# Side-chain replacements in an antibody Fv modelled against a cystatin-B-like protein

The starting design was an antibody Fv that sat across a helix, a loop and the adjoining strands of a cystatin-B-like protein from *Pygocentrus nattereri*.

Target sequence: MTTMCSRPNTANQNIQTYCDEVKPRVDSRTGKTHDVFIAKTYITKPGDQTVYLVKVHVGGDTYYHVKLMKNPAALWNKAVLQSTQIGMKLNDPLQF

Starting design: VH: EVKLLESGPGLVAPSESLSITCTISGFSLTDYAVSWIRQPPGKGLEWLGVINEKGRTHFNSLFKSRLSITRDNSKSQVFLEMDSLQTDDTAMYYCAKHTKRGYLEYWGQGTSVTVSS VL: EIVMTQSPKFMSTSIGDRVNITCKATQNIFDQLTWYQQKPGQSPQALIFLADERETGVPARFTGSGSGTDFTLTINNVKSEDLADYFCLQTLSDSLTFGSGTKLEIK

This is the structural model for those sequences.
Amino acid sequence: MTTMCSRPNTANQNIQTYCDEVKPRVDSRTGKTHDVFIAKTYITKPGDQTVYLVKVHVGGDTYYHVKLMKNPAALWNKAVLQSTQIGMKLNDPLQF
Amino acid sequence: EVKLLESGPGLVAPSESLSITCTISGFSLTDYAVSWIRQPPGKGLEWLGVINEKGRTHFNSLFKSRLSITRDNSKSQVFLEMDSLQTDDTAMYYCAKHTKRGYLEYWGQGTSVTVSS
Amino acid sequence: EIVMTQSPKFMSTSIGDRVNITCKATQNIFDQLTWYQQKPGQSPQALIFLADERETGVPARFTGSGSGTDFTLTINNVKSEDLADYFCLQTLSDSLTFGSGTKLEIK
């Protein structure tokens, strides 16, 4: 296993904001409206635009791993959803 | 109700400058970006540039040396200035409102600009 | 910088047919693609955003698919009101680029 990623970090308000930006797309793709959508931890992969993999609490003991890309310097480039892993648990590790 | 309306000179002599005003309603220029796009007769769409909600601009590199985009938030107006027009600048000119996702959601009806001597 | 190559440039079809229009990007744009319809004498209107999501009021016979570099707009059961030019737009970069367009005619 090759890791070029940061160690897991506790989500902050910026990470929650990125998750909120992609939430409508996550809702659309999963067919659910998520009343609970709280970022917990994340890892990053650097590059031209940073890729974030975020553990998101969606209620009960269910988590998603949400992969998104964000370039905060772009004029209107908001967070871009790349994938959603559903059915995760709190202790499932974040892996790219 | 979101609306955009372009107002321009119609006819411009070669080598002269073009000024077009986009008057908007139904949204705030401090909340959404506005782009300028043109369409030569019978041809495709060319994106010219944008002014975002913070007043920052970005231009298509092919036109950057000739373009200026400004705004007056209190009048709900965006302005396009283009210098040194030639006959191949003849086109329909549009302004359009971006969504938060970046694509162009609402377009004005366009204003026709003809460059001829 | 990101070039959108659209094909075909011109298509003639019959009512009831299924039509595919493609856009190809010179680099990965993920799902940051919007399809526009421009009817004769009108401004463009968005049909599909995020490659595959229909705008409000767009009939279900319009579908978008693809991601990355290859994208398709499919029109099922073509109707006479579908006579239009169709354009794709990428919005991954700050410099927006449109596809060259597809003119759809109805026989």

Binder residues are marked VH or VL, and each chain is numbered sequentially. Target loop residues L75 and W76 lay among the VH loops and CDR-L3. On the target helix, R25 formed salt bridges with VL D31, D52 and E53, while VL F30 and Q32 rested on the strands.

All structures were generated computationally, and effects on binding were predicted from them, not measured. Each step modified the incumbent, the best design up to that point.

## VL D to M at position 94

Replacing D with M at VL position 94, in CDR-L3, was predicted to impair binding. Aspartate had lain against target A74 and L75 and hydrogen-bonded to the L75 backbone. Methionine kept the packing and reached target A73, but lost the bond, and several VH contacts with the loop disappeared. Added nonpolar surface apparently could not compensate, and the starting design was retained.

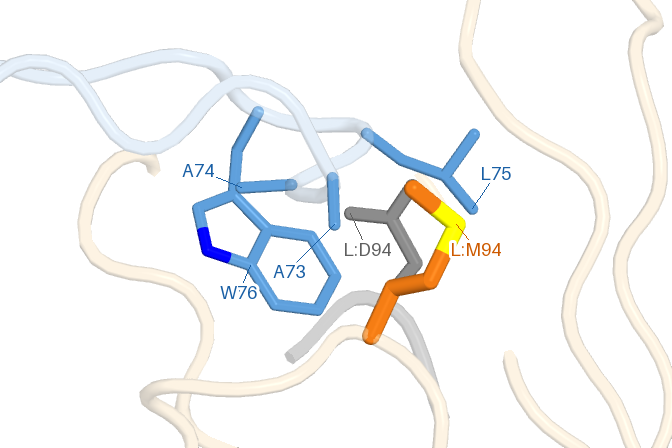
VL D to M at position 94, with the old side chain gray, the new one orange, and target A73, A74, L75 and W76 blue. The close-ups each come from a single predicted structure, whose polar contacts are dashed; the text counts only contacts that most of the models share.

## VL D to G at position 31

With D to G at VL position 31, the Fv was expected to be a much weaker binder. This CDR-L1 aspartate had formed a salt bridge with target R25. The variant could not be placed reliably, so loss of that charge pair was only a likely cause. Aspartate stayed.

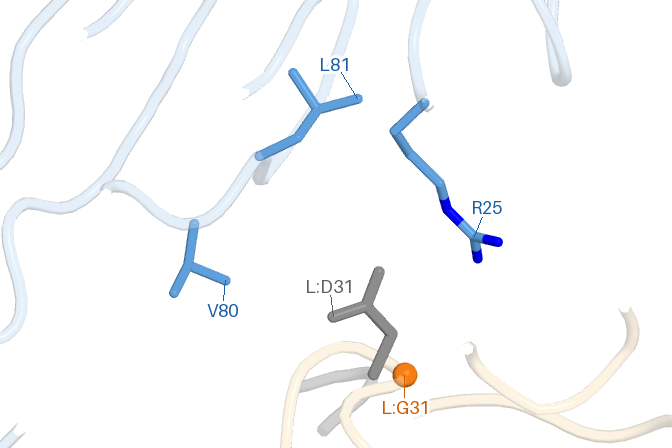
VL D to G at position 31, beside target R25, V80 and L81.

## VL D to E at position 94

D to E at VL position 94 was predicted to leave binding essentially unchanged. Glutamate preserved the packing against target A74 and L75 and the hydrogen bond to the L75 backbone, although VH V50 lost contact with target W76. A carboxylate of either length seemed to serve, and the incumbent stood.

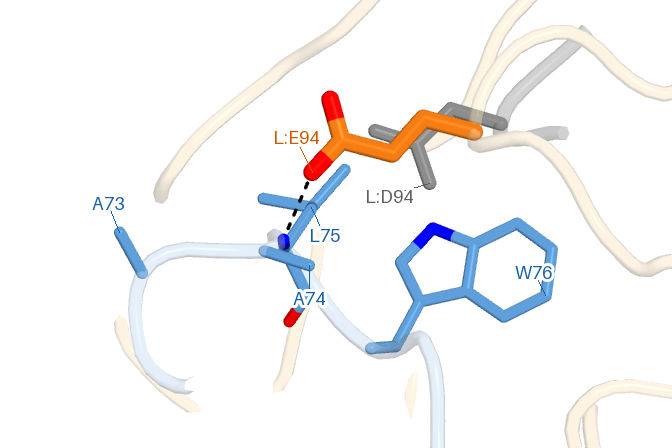
VL D to E at position 94, with target A73, A74, L75 and W76.

## VL S to K at position 93 and D to Y at position 94

Together, S to K at VL position 93 and D to Y at VL position 94 were predicted to destabilize the complex severely. The serine had only grazed target W76, whereas the aspartate had bonded to the backbone of target L75. No dependable pose emerged, so the effects of added positive charge, greater bulk and the missing carboxylate remained unresolved. Both replacements were discarded.

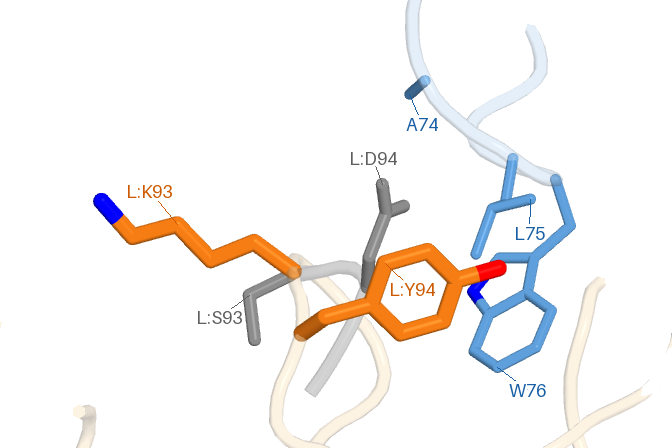
VL S to K at position 93 and D to Y at position 94, laid onto the earlier design's pose beside target A74, L75 and W76.

## VH H to E at position 58 and VL S to E at position 95

The step combining H to E at VH position 58 with S to E at VL position 95 was predicted to improve binding. In CDR-H2, histidine had packed against target L75, which glutamate merely brushed. VL position 95 had no persistent target contact before or after. The contacts did not explain the gain, and neither replacement could be credited alone. Both entered the incumbent.

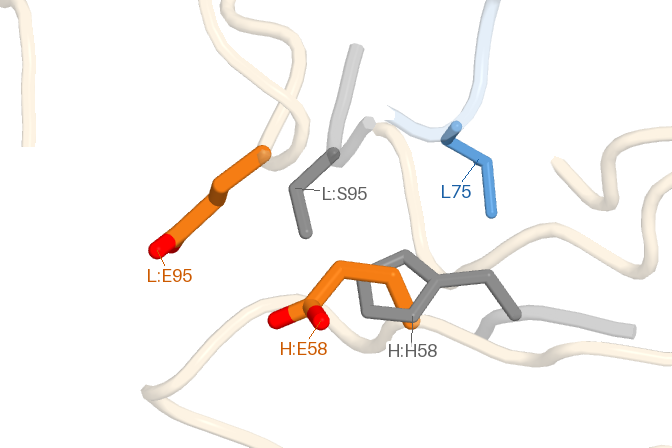
VH H to E at position 58 and VL S to E at position 95, with target L75.

## VL D to A at position 94

D to A at VL position 94 was predicted to impair binding greatly. Alanine made only glancing contact with target A73 and L75 and could not reproduce aspartate's hydrogen bond to the L75 backbone. VH R56 also lost its bond to the backbone of target A73. As with methionine, removing the carboxylate appeared to loosen the hold on the loop, and the replacement was dropped.

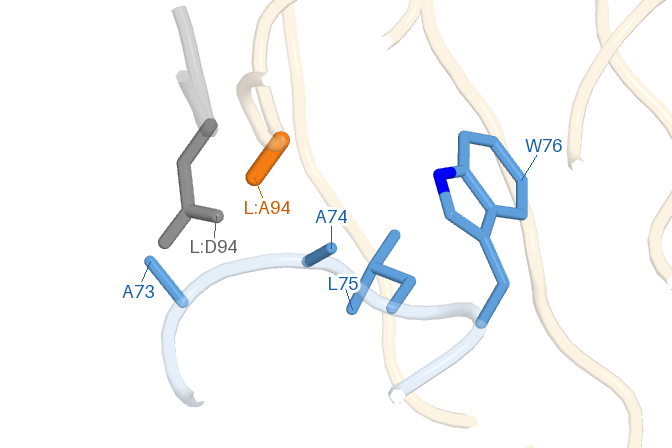
VL D to A at position 94, near target A73, A74, L75 and W76.

## VL S to D at position 93

The variant with S to D at VL position 93 was expected to be a stronger binder. Where serine had scarcely reached target W76, the new residue made a backbone hydrogen bond to it, although VL D94 stopped packing against target A74. Since the bond involved the main chain, aspartate may have helped indirectly by settling CDR-L3. This design became the incumbent.

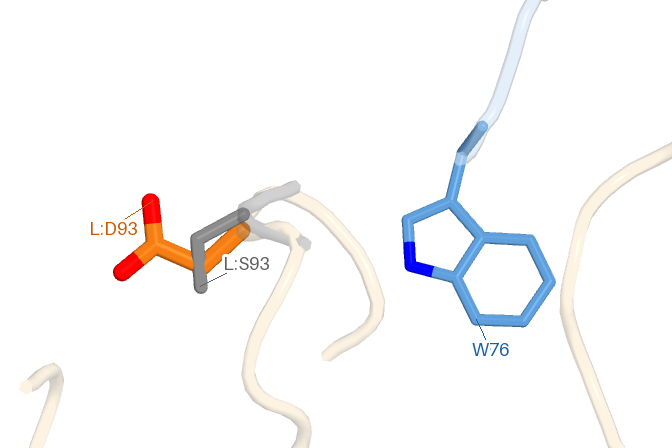
VL S to D at position 93, beside target W76.

## VL F to M at position 30

F to M at VL position 30 was predicted to destabilize the complex. In the incumbent, this CDR-L1 phenylalanine lay on target V80 and Q82. Methionine kept both contacts and added target M69, while VL D94 regained target A74. A rigid ring may have suited the strand surface better than a flexible chain with wider reach. Phenylalanine was kept.

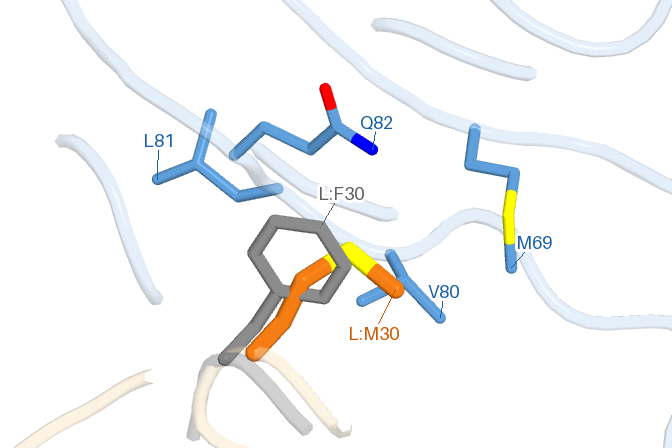
VL F to M at position 30, with target M69, V80, L81 and Q82.

## VL F to W at position 30

A far weaker binder was expected from F to W at VL position 30. Tryptophan retained target Q82 but lost V80. Elsewhere, VH V50 came away from target L75, and VL D94 lost its backbone hydrogen bond to target W76. In this background, the larger ring may have shifted the Fv on the target. The incumbent was unchanged.

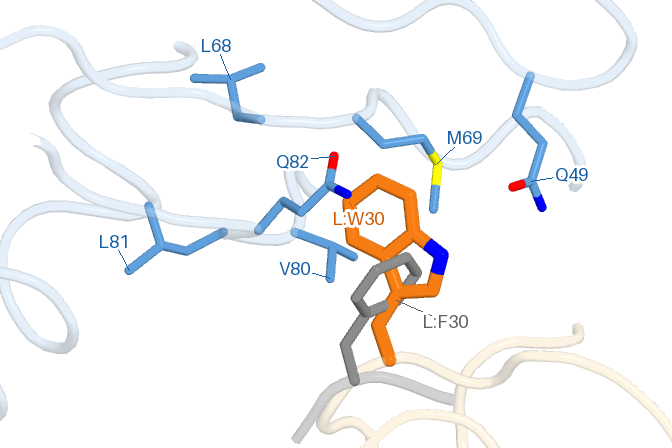
VL F to W at position 30, among target residues including M69, V80 and Q82.

## VH R to L at position 101 and VL F to W at position 30

Pairing R to L at VH position 101 with F to W at VL position 30 was predicted to make little difference to binding. Leucine, in CDR-H3, kept arginine's backbone hydrogen bond to target K78, and tryptophan now covered both target V80 and Q82, as phenylalanine had. Comparison with the preceding step suggested that leucine offset the cost of tryptophan, though its contacts did not reveal how. Neither was adopted.

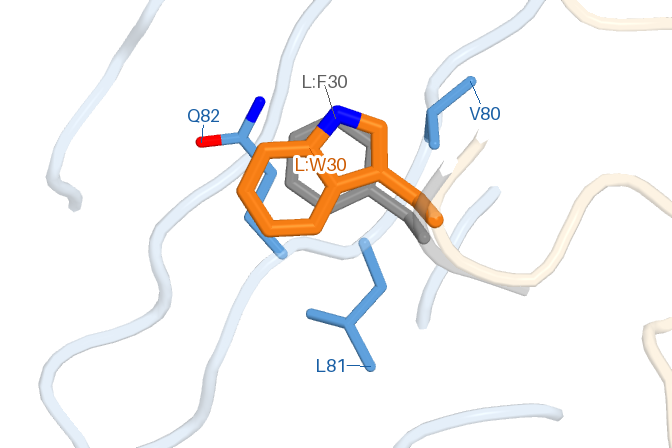
VL F to W at position 30, with target V80, L81 and Q82.

## VL D to E at position 31

D to E at VL position 31 was predicted to destabilize the complex greatly. Glutamate conserved the charge that had paired aspartate with target R25, yet the variant had no trustworthy pose. Its side chain is just one methylene longer, which suggested that the site depended on reach as well as charge. Aspartate remained.

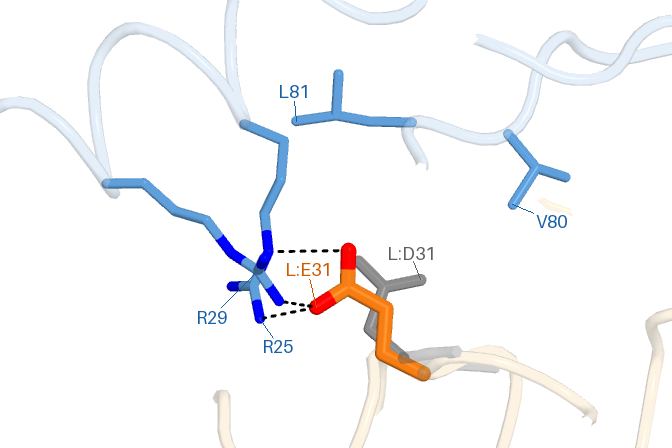
VL D to E at position 31, near target R25, R29, V80 and L81.

## VL D to Y at position 31

The Fv bearing D to Y at VL position 31 was expected to be a much weaker binder. A bulky, neutral ring could not replace the salt bridge to target R25, and the placement of the Fv was again uncertain. The variant was set aside; with glycine and glutamate, it implied a preference for a short acidic side chain.

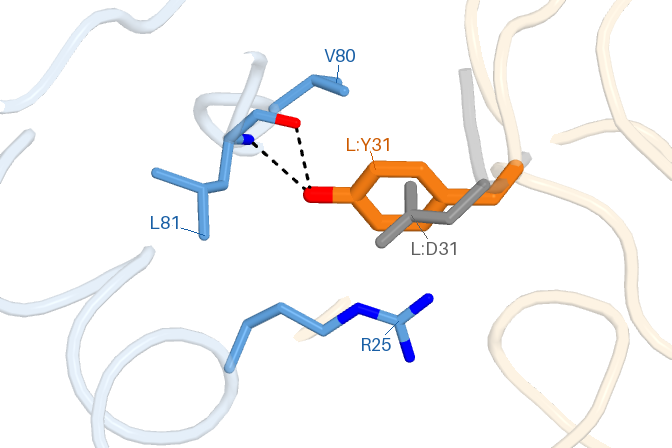
VL D to Y at position 31, beside target R25, V80 and L81.

## VH G to A at position 102

G to A at VH position 102, in CDR-H3, was predicted to stabilize the complex. Glycine had hardly met target W76, whereas alanine packed against both W76 and K78. The added methyl group probably filled a small gap, outweighing the loss of the backbone hydrogen bond between VH R101 and target K78. The replacement was carried forward.

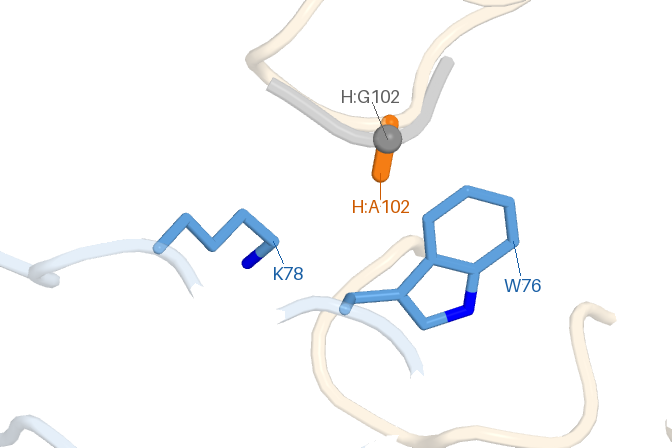
VH G to A at position 102, with target W76 and K78.

## VL Q to D at position 32

Q to D at VL position 32 was predicted to impair binding. Glutamine had hydrogen-bonded to target K78 and rested on V80. Aspartate kept that packing and formed a salt bridge with K78, while VL D31 gained one with target R29. These contacts did not account for the decline, although stripping water from another charge may have cost more than the bridges returned. Glutamine was retained.

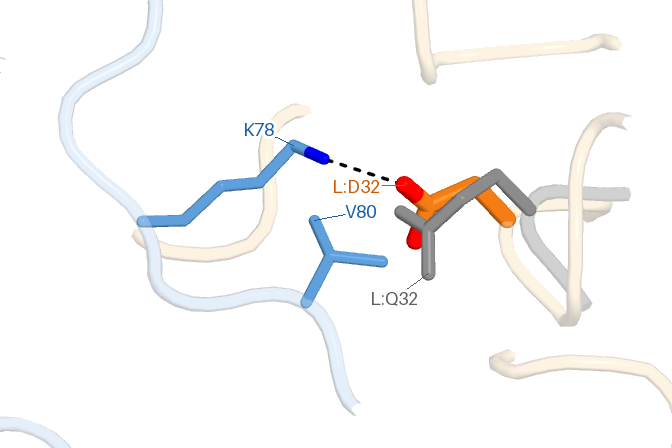
VL Q to D at position 32, beside target K78 and V80.

## VL F to W at position 30 and D to S at position 93

With F to W at VL position 30 and D to S at VL position 93, the Fv was expected to bind about as well as the incumbent. Tryptophan maintained the packing on target V80 and Q82. Serine kept the backbone hydrogen bond to target W76, so that bond did not require aspartate. The two effects could not be separated, particularly with VH A102 now present, and the incumbent stood.

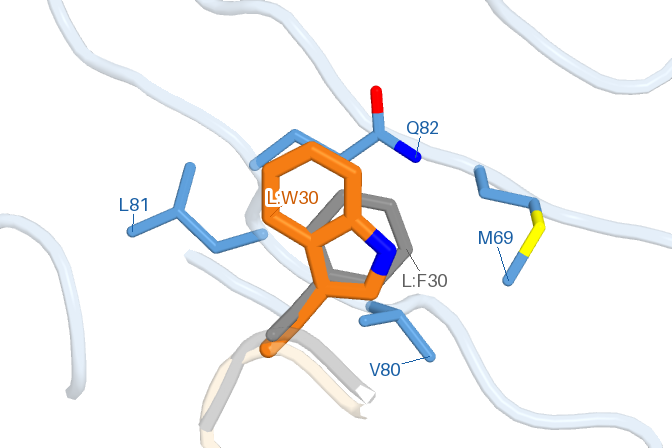
VL F to W at position 30, near target M69, V80, L81 and Q82.

## VL L to K at position 96

L to K at VL position 96 was predicted to destabilize the complex. Both side chains lay against target W76, but the surrounding contacts changed. VH E58 gained target L75, while VH V50 lost it, VH A102 lost target K78 and VL F30 lost target V80. A charge beside the indole ring probably disturbed a largely nonpolar site, and leucine stayed.

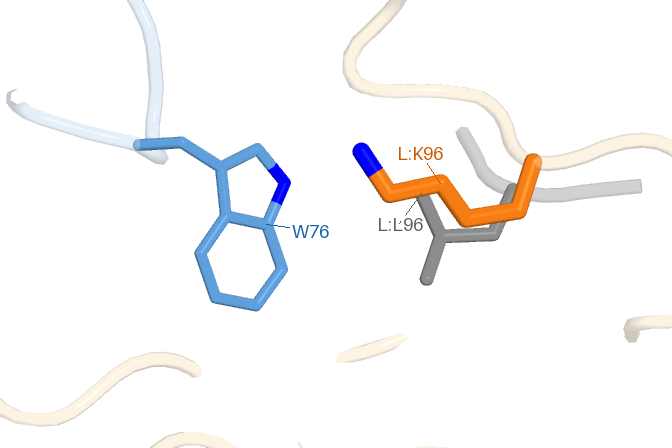
VL L to K at position 96, beside target W76.

## The resulting design and the target's preferences

The best design carried H to E at position 58 and G to A at position 102 in VH, with S to D at position 93 and S to E at position 95 in VL. Its interface was modelled with confidence, and it was expected to be a far stronger binder than the starting design.

Final design: VH: EVKLLESGPGLVAPSESLSITCTISGFSLTDYAVSWIRQPPGKGLEWLGVINEKGRTEFNSLFKSRLSITRDNSKSQVFLEMDSLQTDDTAMYYCAKHTKRAYLEYWGQGTSVTVSS VL: EIVMTQSPKFMSTSIGDRVNITCKATQNIFDQLTWYQQKPGQSPQALIFLADERETGVPARFTGSGSGTDFTLTINNVKSEDLADYFCLQTLDDELTFGSGTKLEIK

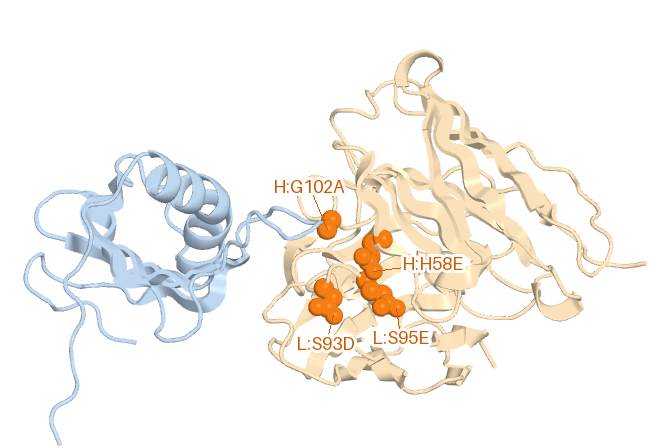
The whole final complex, with the target pale blue, the binder pale orange and side chains that differ from the start as orange spheres.

At the target helix, the predictions favored acidic partners for R25 and R29, supplied by VL D31, D52 and E53. Of these, only VL position 31 was varied, and it tolerated none of the alternatives to aspartate.

At the target loop, they favored a carboxylate at VL position 94 for the L75 backbone, and nonpolar packing on W76 from VL L96 and the small VH A102, alongside VH A33, V50 and H98. VL D93 and the pair of VH E58 and VL E95 also helped, for less evident reasons. On the target strands, phenylalanine at VL position 30 and neutral glutamine at VL position 32 were preferred, with tryptophan at the former tolerated only alongside other replacements.

The predictions argued against altering VL D31, removing the acid at VL position 94, placing lysine at VL position 96, or assuming that an extra contact or salt bridge would by itself strengthen binding.